The target is the uncharacterized protein YLR179C from Saccharomyces cerevisiae.

Target sequence: MSSAIVAKLNKEDIIKDTVKDLAFEILGELSVSYVDSDDIKLGNPMPMEATQAAPTIKFTPFDKSQLSAEDKLALLMTDPDAPSRTEHKWSEVCHYIITDIPVEYGPGGDIAISGKGVVRNNYIGPGPPKNSGYHRYVFFLCKQPKGADSSTFTKVENIISWGYGTPGAGAYDYIKENNLQLVGANYYMVENTTVDFNYDM

Starting minibinder: MKKKMTKEVLIEELREFVKELREKGIEPEDEEAVEKAEEFLEKLHEEYGLSEEKAYLGVEDILSKHPELKDEYIDVFVDVAQDKIYEKNPKYFI

The predicted pose of the binder on its target:
């Protein structure tokens, strides 16, 4: 189960580019769905128009014993591909941060992620430029340190490079600095319109 | 009155830009290369009416269709155009 997820994350270099050398163990399935669209499935393309409102996000652990009722979860969303997949001078872009998500199970055995906790950075939908190819939009679910005071977590006031001031900085640095434990991931790809360019103006 | 832009005109303008910088001995990493790229962006606007966005998209389209035209000096220009777009709209590239 987790090995299949890790293999898919490697298909588009998610591990190499965004997780880097973090130790991690995928503990469940992170579900992301948009209104009138299918759930995202580890790297599927999504129409840009479908991703502009905040998605419904849920987590289904493989084994509930790996999370306790005292745990708090954090959701991160990042784009490592700004301005494009081949140039990263504004990467990573911070698209969403929720902290202090309680471990509370619904009837289906899933944990509601969206709509819970404290929104630290509001959702910003994908907006890749025309003809820049596909950008990856990556969701990470993390376990917060036991008893952590989330008011001390890094404040991300500039979405470009998550405010760290170094191209390529982002979710990795946030996870490491705040001692978060990566336990779930998902991603999709969005491109803007690709059309023959009209040179007349 | 502005001159008409076509793909072929933009390709020729790109070639002239690269040639000028090379003949003057300007290296792609020099600050002067950035200054020349800014002047070129202004020229494209003043002579052809190209916005920074149109200039950026036009050059990207050319490079995608004609990879043999890739050049370090054109990379400097693309970088400058991206920065100008970003200054006006930081969310353009997200």
């Amino acid at each position: 189960m987790s090995s299949a997820i890790v293999a898919k994350l490697n298909k588009e270099d998610i591990i190499k580019d965004t997780v880097k050398d973090l130790a991690f163990e995928i503990l469940g399935e992170l579900s992301v769905s948009y209104v009138d669209s299918d759930d995202i499935k580890l790297g599927n393309p999504m129409p840009m128009e479908a991703t502009q409102a905040a998605p419904t996000i849920k987590f289904t652990p493989f084994d509930k014993s790996q999370l306790s009722a005292e745990d708090k979860l954090a959701l991160l969303m990042t784009d490592p591909d700004a301005p494009s997949r081949t140039e990263h001078k504004w990467s990573e872009v911070c698209h969403y941060i929720i902290t202090d998500i309680p471990v509370e199970y619904g009837p289906g055995g899933d944990i509601a992620i969206s709509g819970k906790g404290v929104v630290r950075n509001n959702y910003i939908g994908p907006g890749p430029p025309k003809n820049s190819g596909y950008h990856r939009y990556v969701f990470f679910l993390c376990k917060q340190p036991k008893g952590a005071d989330s008011s001390t977590f890094t404040k991300v006031e500039n979405i470009i490079s998550w405010g760290y001031g170094t191209p390529g900085a982002g979710a990795y640095d946030y996870i490491k600095e705040n001692n978060l434990q990566l336990v779930g991931a998902n991603y999709y790809m969005v491109e803007n319109t690709t059309v023959d360019f009209n040179y007349d103006m | 009155m502005k001159k008409k832009m076509t793909k072929e005109v933009l390709i020729e303008e790109l070639r002239e830009f690269v040639k000028e910088l090379r003949e003057k001995g300007i290296e792609p990493e020099d600050e002067e290369a950035v200054e020349k790229a800014e002047e070129f962006l202004e020229k494209l606007h003043e002579e052809y009416g190209l916005s920074e966005e149109k200039a950026y998209l036009g050059v990207e389209d050319i490079l995608s269709k004609h990879p043999e035209l890739k050049d370090e000096y054109i990379d400097v220009f693309v970088d400058v155009a991206q920065d100008k777009i970003y200054e006006k709209n930081p969310k353009y590239f997200i």

All structures and binding effects here are computed rather than measured, so they may be mistaken.

## Candidate 1: Three rings

The binder's mutations are Lys7 to Trp in helix 1, Asp61 to Phe in helix 3 and Ile94 to His at the C-terminus. The starting design has no reliable placement on the target, so the old contacts are unknown. Together, the mutations shift predicted binding unfavorably. This candidate cannot be placed either, leaving no contacts to explain why.

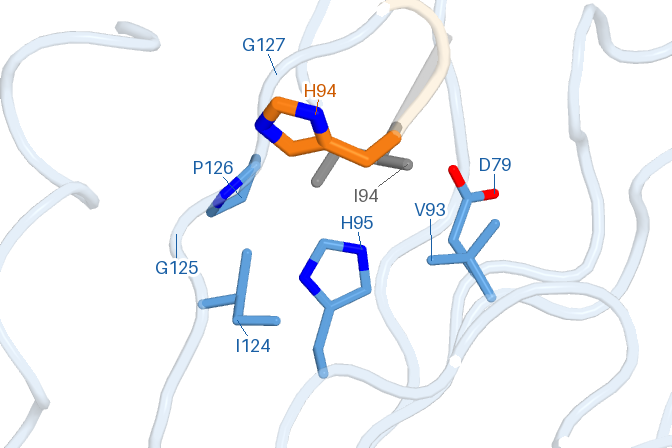
Ile94 to His near target Val93, His95 and Gly127, with the old side chain gray, the new one orange and target residues blue. Throughout, dashed lines are the polar contacts of just the one model drawn; the text follows the consensus of the predictions, so the two can differ.

## Candidate 2: Polar side chains

Leu57 to Glu and Gly58 to Gln in helix 3 join Gln82 to Glu in helix 4, again with no known contacts. This variant is predicted to bind less tightly than the start. Its position remains uncertain, as does the cause.

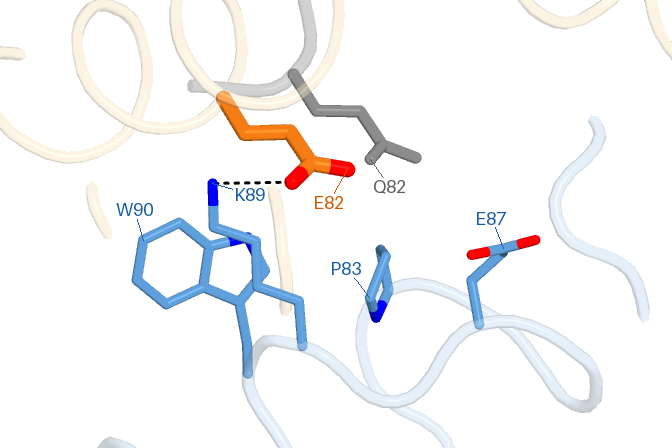
Gln82 to Glu beside target Glu87, Lys89 and Trp90.

## Candidate 3: Small size changes

Thr6 to Ile alters the opening loop, while Leu57 to Val and Gln82 to Asn shorten two helical side chains. The predicted grip is looser than before. No dependable structure offers a reason, and the start remains the current lead.

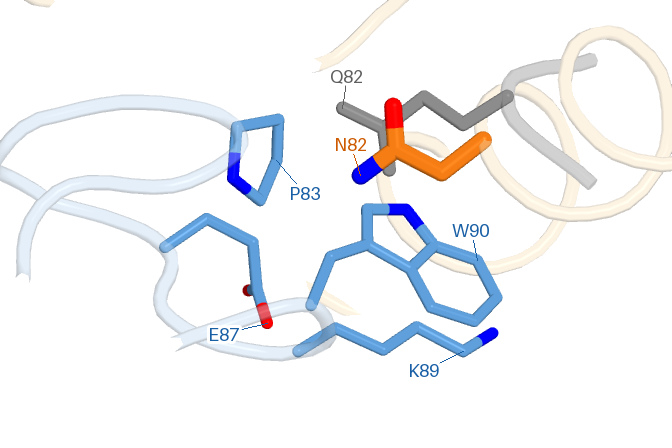
Gln82 to Asn beside target Pro83, Lys89 and Trp90.

## Candidate 4: Helices 1 and 3

Lys7 to Glu, Leu57 to Glu and Asp61 to Tyr rearrange the starting design's charges and add a ring. Predicted engagement of the target intensifies slightly.

A defined complex now appears. Glu7 rests on target Phe197, while Glu57 lies against target Lys130 and hydrogen-bonds through its backbone to target Asn131. Tyr61 meets target Asn131, Thr194 and Phe197, plausibly offering more packing surface than aspartate, though its share of the gain is unknown. All three mutations carry forward.

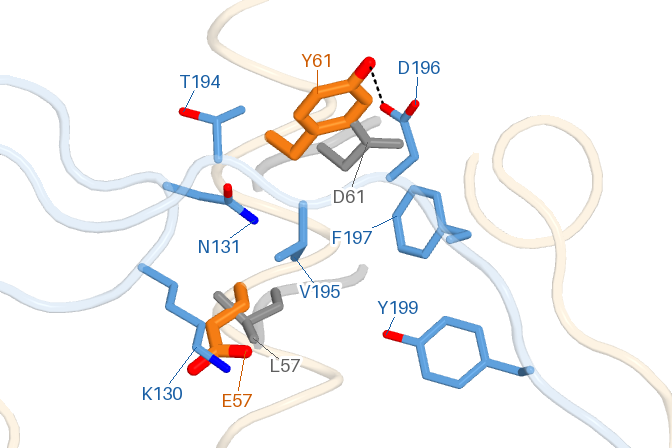
Asp61 to Tyr and Leu57 to Glu, with target Lys130, Asn131, Thr194 and Phe197.

## Candidate 5: Around target Trp90

Leu50 to Met changes a loop residue touching target Tyr199. In helix 4, Gln82 to Glu and Tyr86 to Phe change two neighbors of target Trp90, the latter also touching target Ile160. The modeled complex is slightly stabilized.

Met50 has no lasting contact, and Phe86 keeps both partners. Glu82 touches target Pro83 and Trp90 and forms a salt bridge with target Lys89, which may outweigh repulsion from target Glu87. This candidate becomes the current lead.

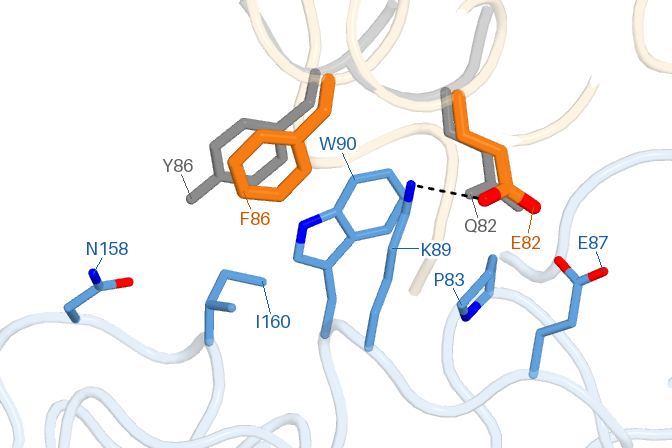
Gln82 to Glu and Tyr86 to Phe, with target Lys89, Trp90 and Ile160.

## Candidate 6: Fewer acids

Glu7 to Lys changes a contact with target Phe197, and Glu16 to Lys lies off the interface. Asp79 to Ser removes a helix 4 acid that pairs with target Lys89 but sits near target Glu87. The set roughly matches the current lead in predicted binding and is not kept.

Lys7 still touches target Phe197, and Ser79 hydrogen-bonds to target Lys89. Losing both an attraction and a repulsion may be an even trade.

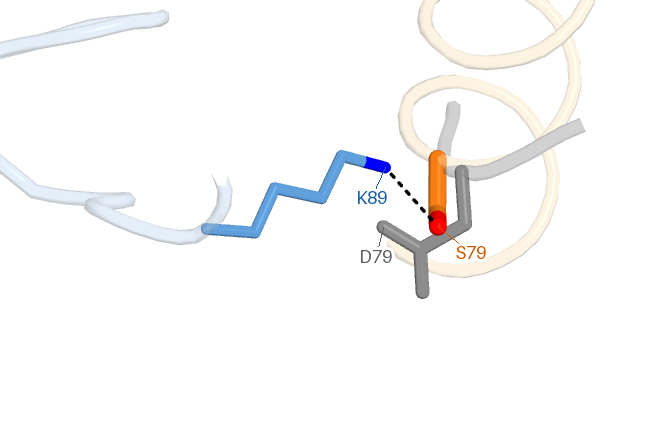
Asp79 to Ser beside target Lys89.

## Candidate 7: Helices 2 and 4

Ala37 to Gly, off the interface in helix 2, accompanies Asp79 to Ser beside target Lys89 and Phe86 to His against target Trp90 and Ile160. In the current lead, they shift predicted binding unfavorably.

The binder no longer has a clear placement. Glycine may loosen its helix, or polar histidine may suit the hydrophobic patch less well.

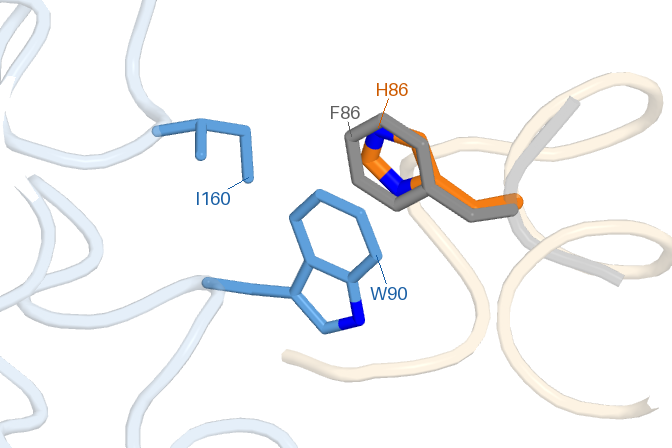
Phe86 to His beside target Trp90 and Ile160.

## Candidate 8: Both ends and the middle

The mutations are Met5 to Lys, Glu57 to Trp and Phe93 to Met. Met5 touches target Phe197, Glu57 meets target Lys130 and Asn131, and Phe93, in the binder's tail, nestles among target Pro83, Trp90 and Pro129. The variant is expected to bind less tightly than the current lead.

Its contacts cannot be assigned. Aromatic rings stack well on proline and tryptophan, so losing Phe93 is one plausible cost.

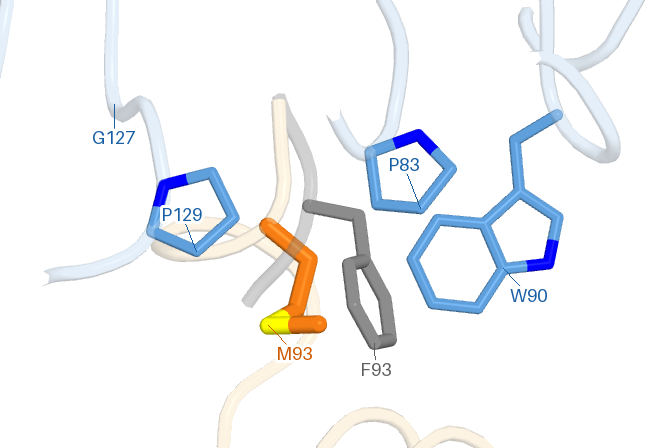
Phe93 to Met among target Pro83, Trp90 and Pro129.

## Candidate 9: Moving aromatics

Tyr48 to Asp replaces a helix 2 residue grazing target Met201, Asp83 to Phe removes a helix 4 salt bridge to target Lys89, and Tyr92 to Ile takes a tail ring off target Pro129. The predicted grip is far looser.

No convincing complex emerges. The lost charge pair and the lost ring could both contribute.

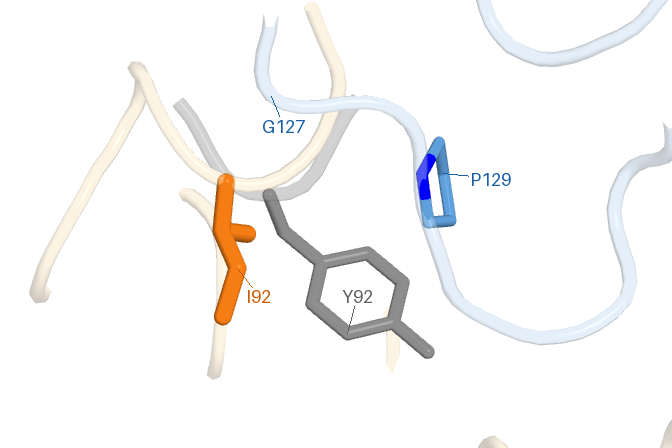
Tyr92 to Ile near target Gly127 and Pro129.

## Candidate 10: A hydroxyl in the tail

Val9 to Lys and Phe40 to Leu change helical residues without steady target contacts, while Tyr92 to Phe trims the ring on target Pro129. Predicted engagement is essentially unchanged, and the current lead stays.

Phe92 keeps that contact, suggesting the hydroxyl is dispensable. Elsewhere, some packing on target Phe197 disappears and Met5 reaches target Tyr199.

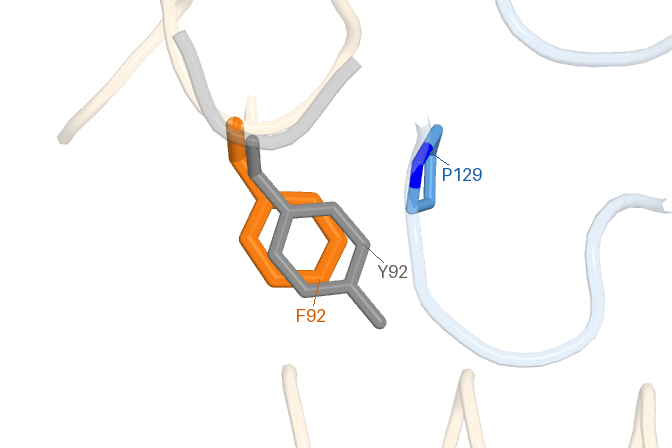
Tyr92 to Phe beside target Pro129.

## Candidate 11: Revisiting position 61

Ser51 to Thr alters a loop off the interface, Tyr61 to Asp removes a ring from target Thr194 and Phe197, and Asp79 to Ser gives up a salt bridge to target Lys89. The modeled complex is about as stable as before, and nothing is kept.

Asp61 touches target Phe197 and hydrogen-bonds to target Tyr199, while Ser79 hydrogen-bonds to target Lys89. This region seems adaptable, with new contacts perhaps compensating for the ring.

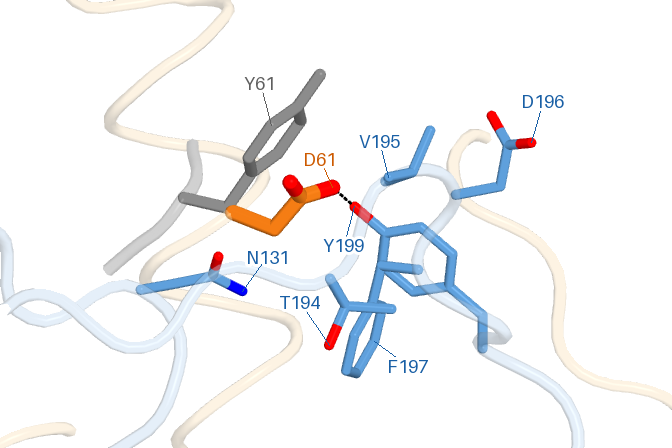
Tyr61 to Asp near target Thr194, Phe197 and Tyr199.

## Candidate 12: Larger rings

Met5 to Trp enlarges a residue on target Phe197, Asp83 to Trp replaces a partner of target Lys89, and Phe93 to Tyr adds a hydroxyl among target Pro83, Trp90 and Pro129. The set falls far short of the current lead in predicted binding.

The binder's position becomes uncertain. Crowding or the missing salt bridge could be responsible.

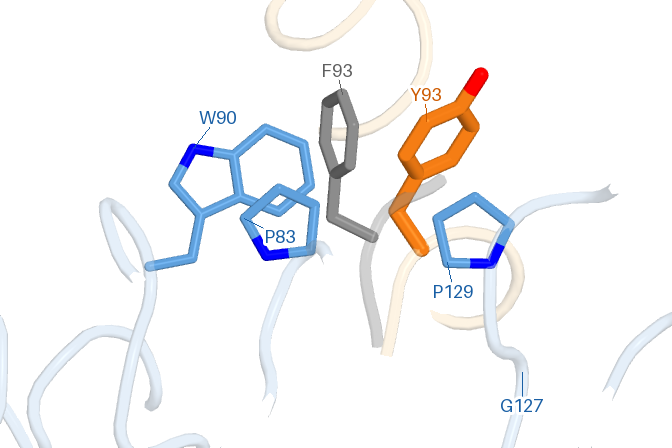
Phe93 to Tyr among target Pro83, Trp90 and Pro129.

## Candidate 13: Tyrosines at the tip

Glu57 to Asp shortens the side chain on target Lys130, and Phe93 to Tyr, beside target Trp90, comes with Ile94 to Tyr. Ile94 touches target Val93, His95 and Ile159, and its backbone hydrogen-bonds to target His95, Tyr137 and Gly127. Predicted binding shifts sharply for the worse.

There are no trustworthy new contacts, but a bulky terminal ring might displace those backbone bonds.

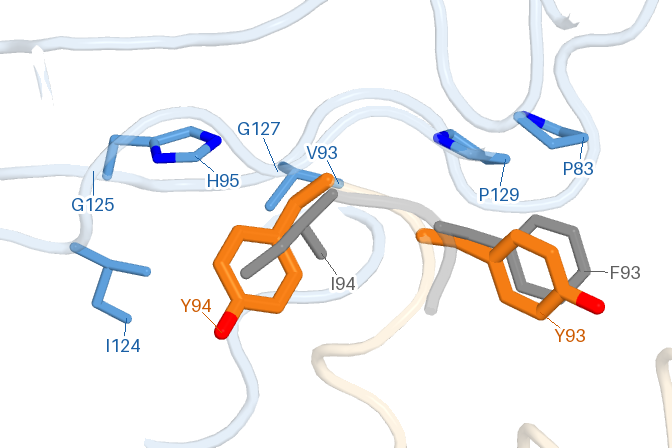
Ile94 to Tyr and Phe93 to Tyr, with target Pro83, Val93, His95 and Pro129.

## Candidate 14: Adjusting two acids

Glu57 to Leu removes the charge beside target Lys130, Asp83 to Glu lengthens a partner of target Lys89, and Tyr92 to Phe returns at target Pro129. This variant is predicted to bind less tightly than the current lead.

It cannot be placed reliably. Since Phe92 is tolerated in candidate 10, suspicion falls on the charge at 57 or the reach at 83.

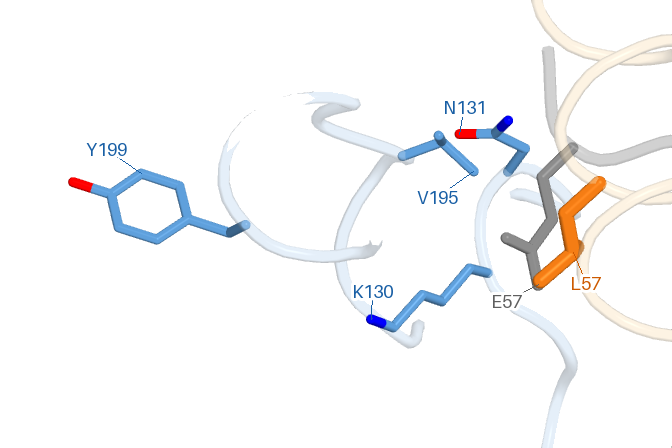
Glu57 to Leu near target Lys130 and Asn131.

## Candidate 15: Alanine at 86

Ala37 to Gly and the loop mutation Lys70 to Arg lie off the interface, while Phe86 to Ala removes the ring on target Trp90 and Ile160. The computed grip is much looser.

No clear arrangement remains. Lost packing may contribute, but Gly37 also appears in candidate 7, so a less stable helix 2 is a credible explanation too.

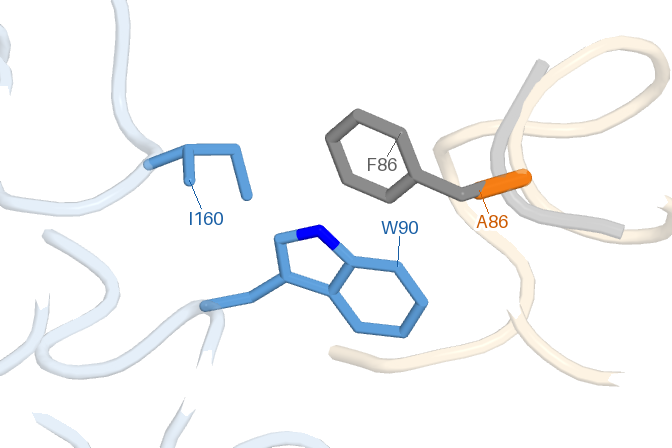
Phe86 to Ala beside target Trp90 and Ile160.

## Candidate 16: The acid pair and the terminus

Glu82 to Leu and Asp83 to Tyr replace acids paired with target Lys89, and Ile94 to Tyr enlarges the residue on target Val93 and His95. Predicted engagement wanes steeply.

The new contacts are unresolved. Plausibly the target's lysine misses its partners, the tail fits poorly, or both.

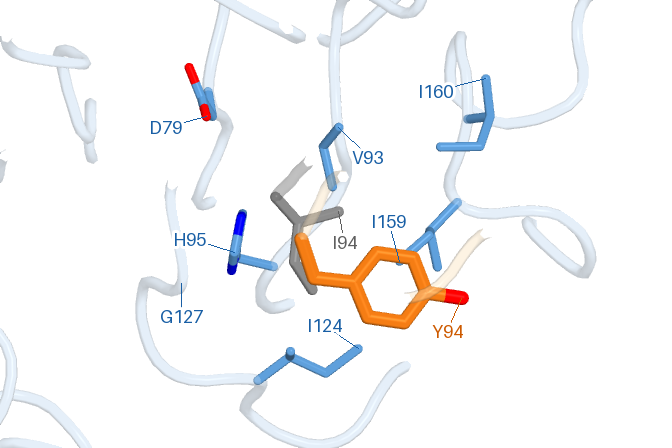
Ile94 to Tyr near target Val93, His95 and Ile159.

## Candidate 17: Charges across three helices

Glu7 to Lys, at target Phe197, and Asp79 to Ser, near target Glu87 and Lys89, join Glu60 to Gln, at a helix 3 position that only brushes target Asn131. The modeled complex is greatly stabilized, and all three mutations enter the current lead.

Gln60 settles against target Asn131, and Ser79 hydrogen-bonds to target Lys89. Lys7 keeps its packing and adds a backbone hydrogen bond to target Asn198. Nearby, Thr6 reaches that same asparagine and Lys54 bonds to the backbone of target Asp200.

Candidate 6 shares Lys7 and Ser79 without a gain, which points toward Gln60: a neutral amide is generally easier to bury than an acid. However, that candidate also carries Lys16, so the comparison is imperfect.

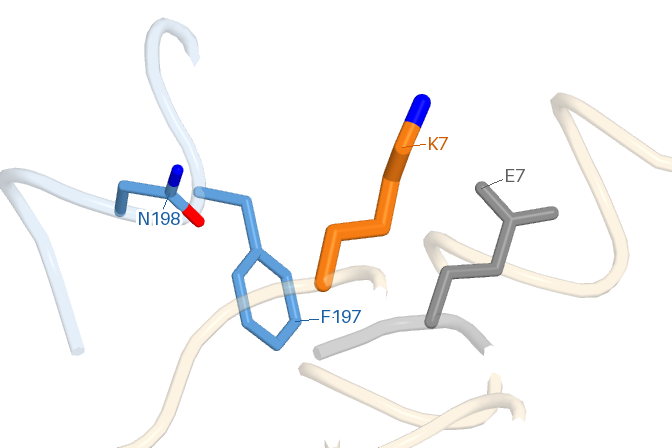
Glu7 to Lys beside target Phe197 and Asn198.

## Candidate 18: Glutamate, leucine and glycine

Lys7 to Glu reverses the charge by target Phe197 and Asn198, Gln60 to Leu replaces the amide on target Asn131, and Phe86 to Gly strips the ring from target Trp90 and Ile160. The set slightly underperforms the current lead in predicted binding.

Glu7 lacks the bond to target Asn198, Leu60 touches target Asn131 and Ser132, and Gly86 scarcely reaches target Trp90. The small penalty suggests that neither the ring at 86 nor the amide at 60 is essential here.

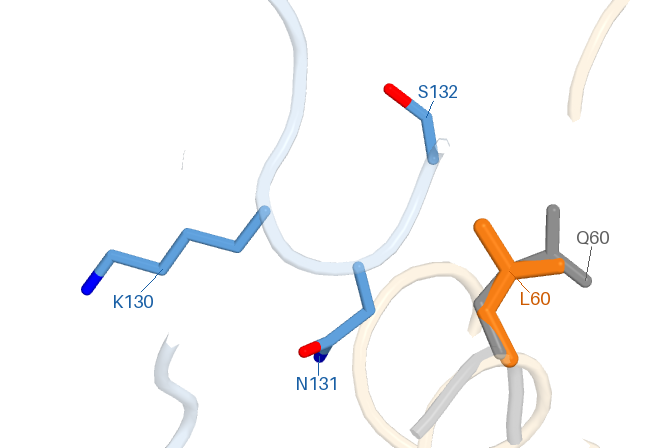
Gln60 to Leu near target Lys130, Asn131 and Ser132.

## Candidate 19: The two end loops

Thr6 to Ile changes a contact with target Asn198. Phe93 to Tyr alters the ring among target Pro83, Trp90 and Pro129, and Ile94 to Phe replaces the residue seated on target Val93, His95 and Gly127. Together they shift predicted binding very unfavorably.

Ile6 gains contacts around target Tyr199, but Met5, Lys7 and Leu10 leave target Phe197. Tyr93 keeps its neighbors. Phe94 moves to target Ile159 and Ile160, retaining the backbone bond to target Gly127 but losing those to target His95 and Tyr137. The ring probably fits the isoleucine's site poorly, though the rearranged opening loop may also cost something.

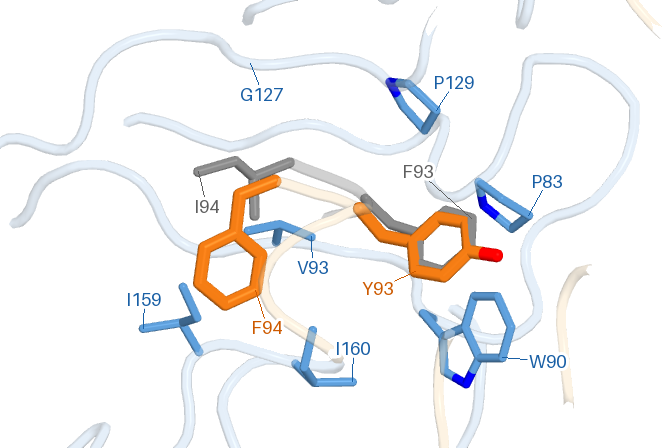
Ile94 to Phe and Phe93 to Tyr, with target Trp90, Gly127, Ile159 and Ile160.

## What this target wants

The best design is candidate 17: MKKKMTKEVLIEELREFVKELREKGIEPEDEEAVEKAEEFLEKLHEEYGMSEEKAYEGVQYILSKHPELKDEYIDVFVSVAEDKIFEKNPKYFI

It carries Leu50 to Met, Leu57 to Glu, Glu60 to Gln, Asp61 to Tyr, Asp79 to Ser, Gln82 to Glu and Tyr86 to Phe, with position 7 back to its original lysine. It is predicted to bind far better than the start, with moderate confidence in the interface.

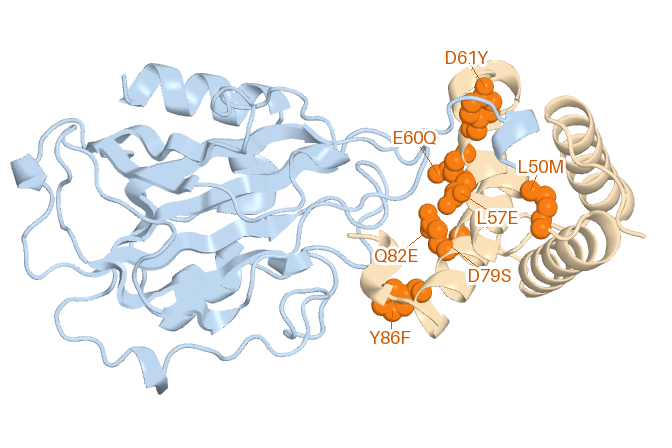
The whole final complex, with the target pale blue, the binder pale orange and side chains that differ from the start as orange spheres.

Because the mutations come in groups, individual preferences are inferences. The predictions favor a tail with an aromatic ring at 92 on target Pro129, phenylalanine at 93 among target Pro83, Trp90 and Pro129, and isoleucine at 94, its backbone bonded to target His95, Gly127 and Tyr137.

On helix 4, they favor Glu82 and Asp83 paired with target Lys89, while serine suffices at 79. Phe86 covers target Trp90 and Ile160 but appears less critical. On helix 3, they favor Glu57 by target Lys130 and an uncharged residue at 60 against target Asn131. The binder's Met5, Lys7, Leu10 and Tyr61 gather around target Phe197, a region that tolerates some repacking.

The predictions argue against aromatic residues at 94, replacing Phe93, bulky rings in place of Asp83 and glycine at 37 in helix 2.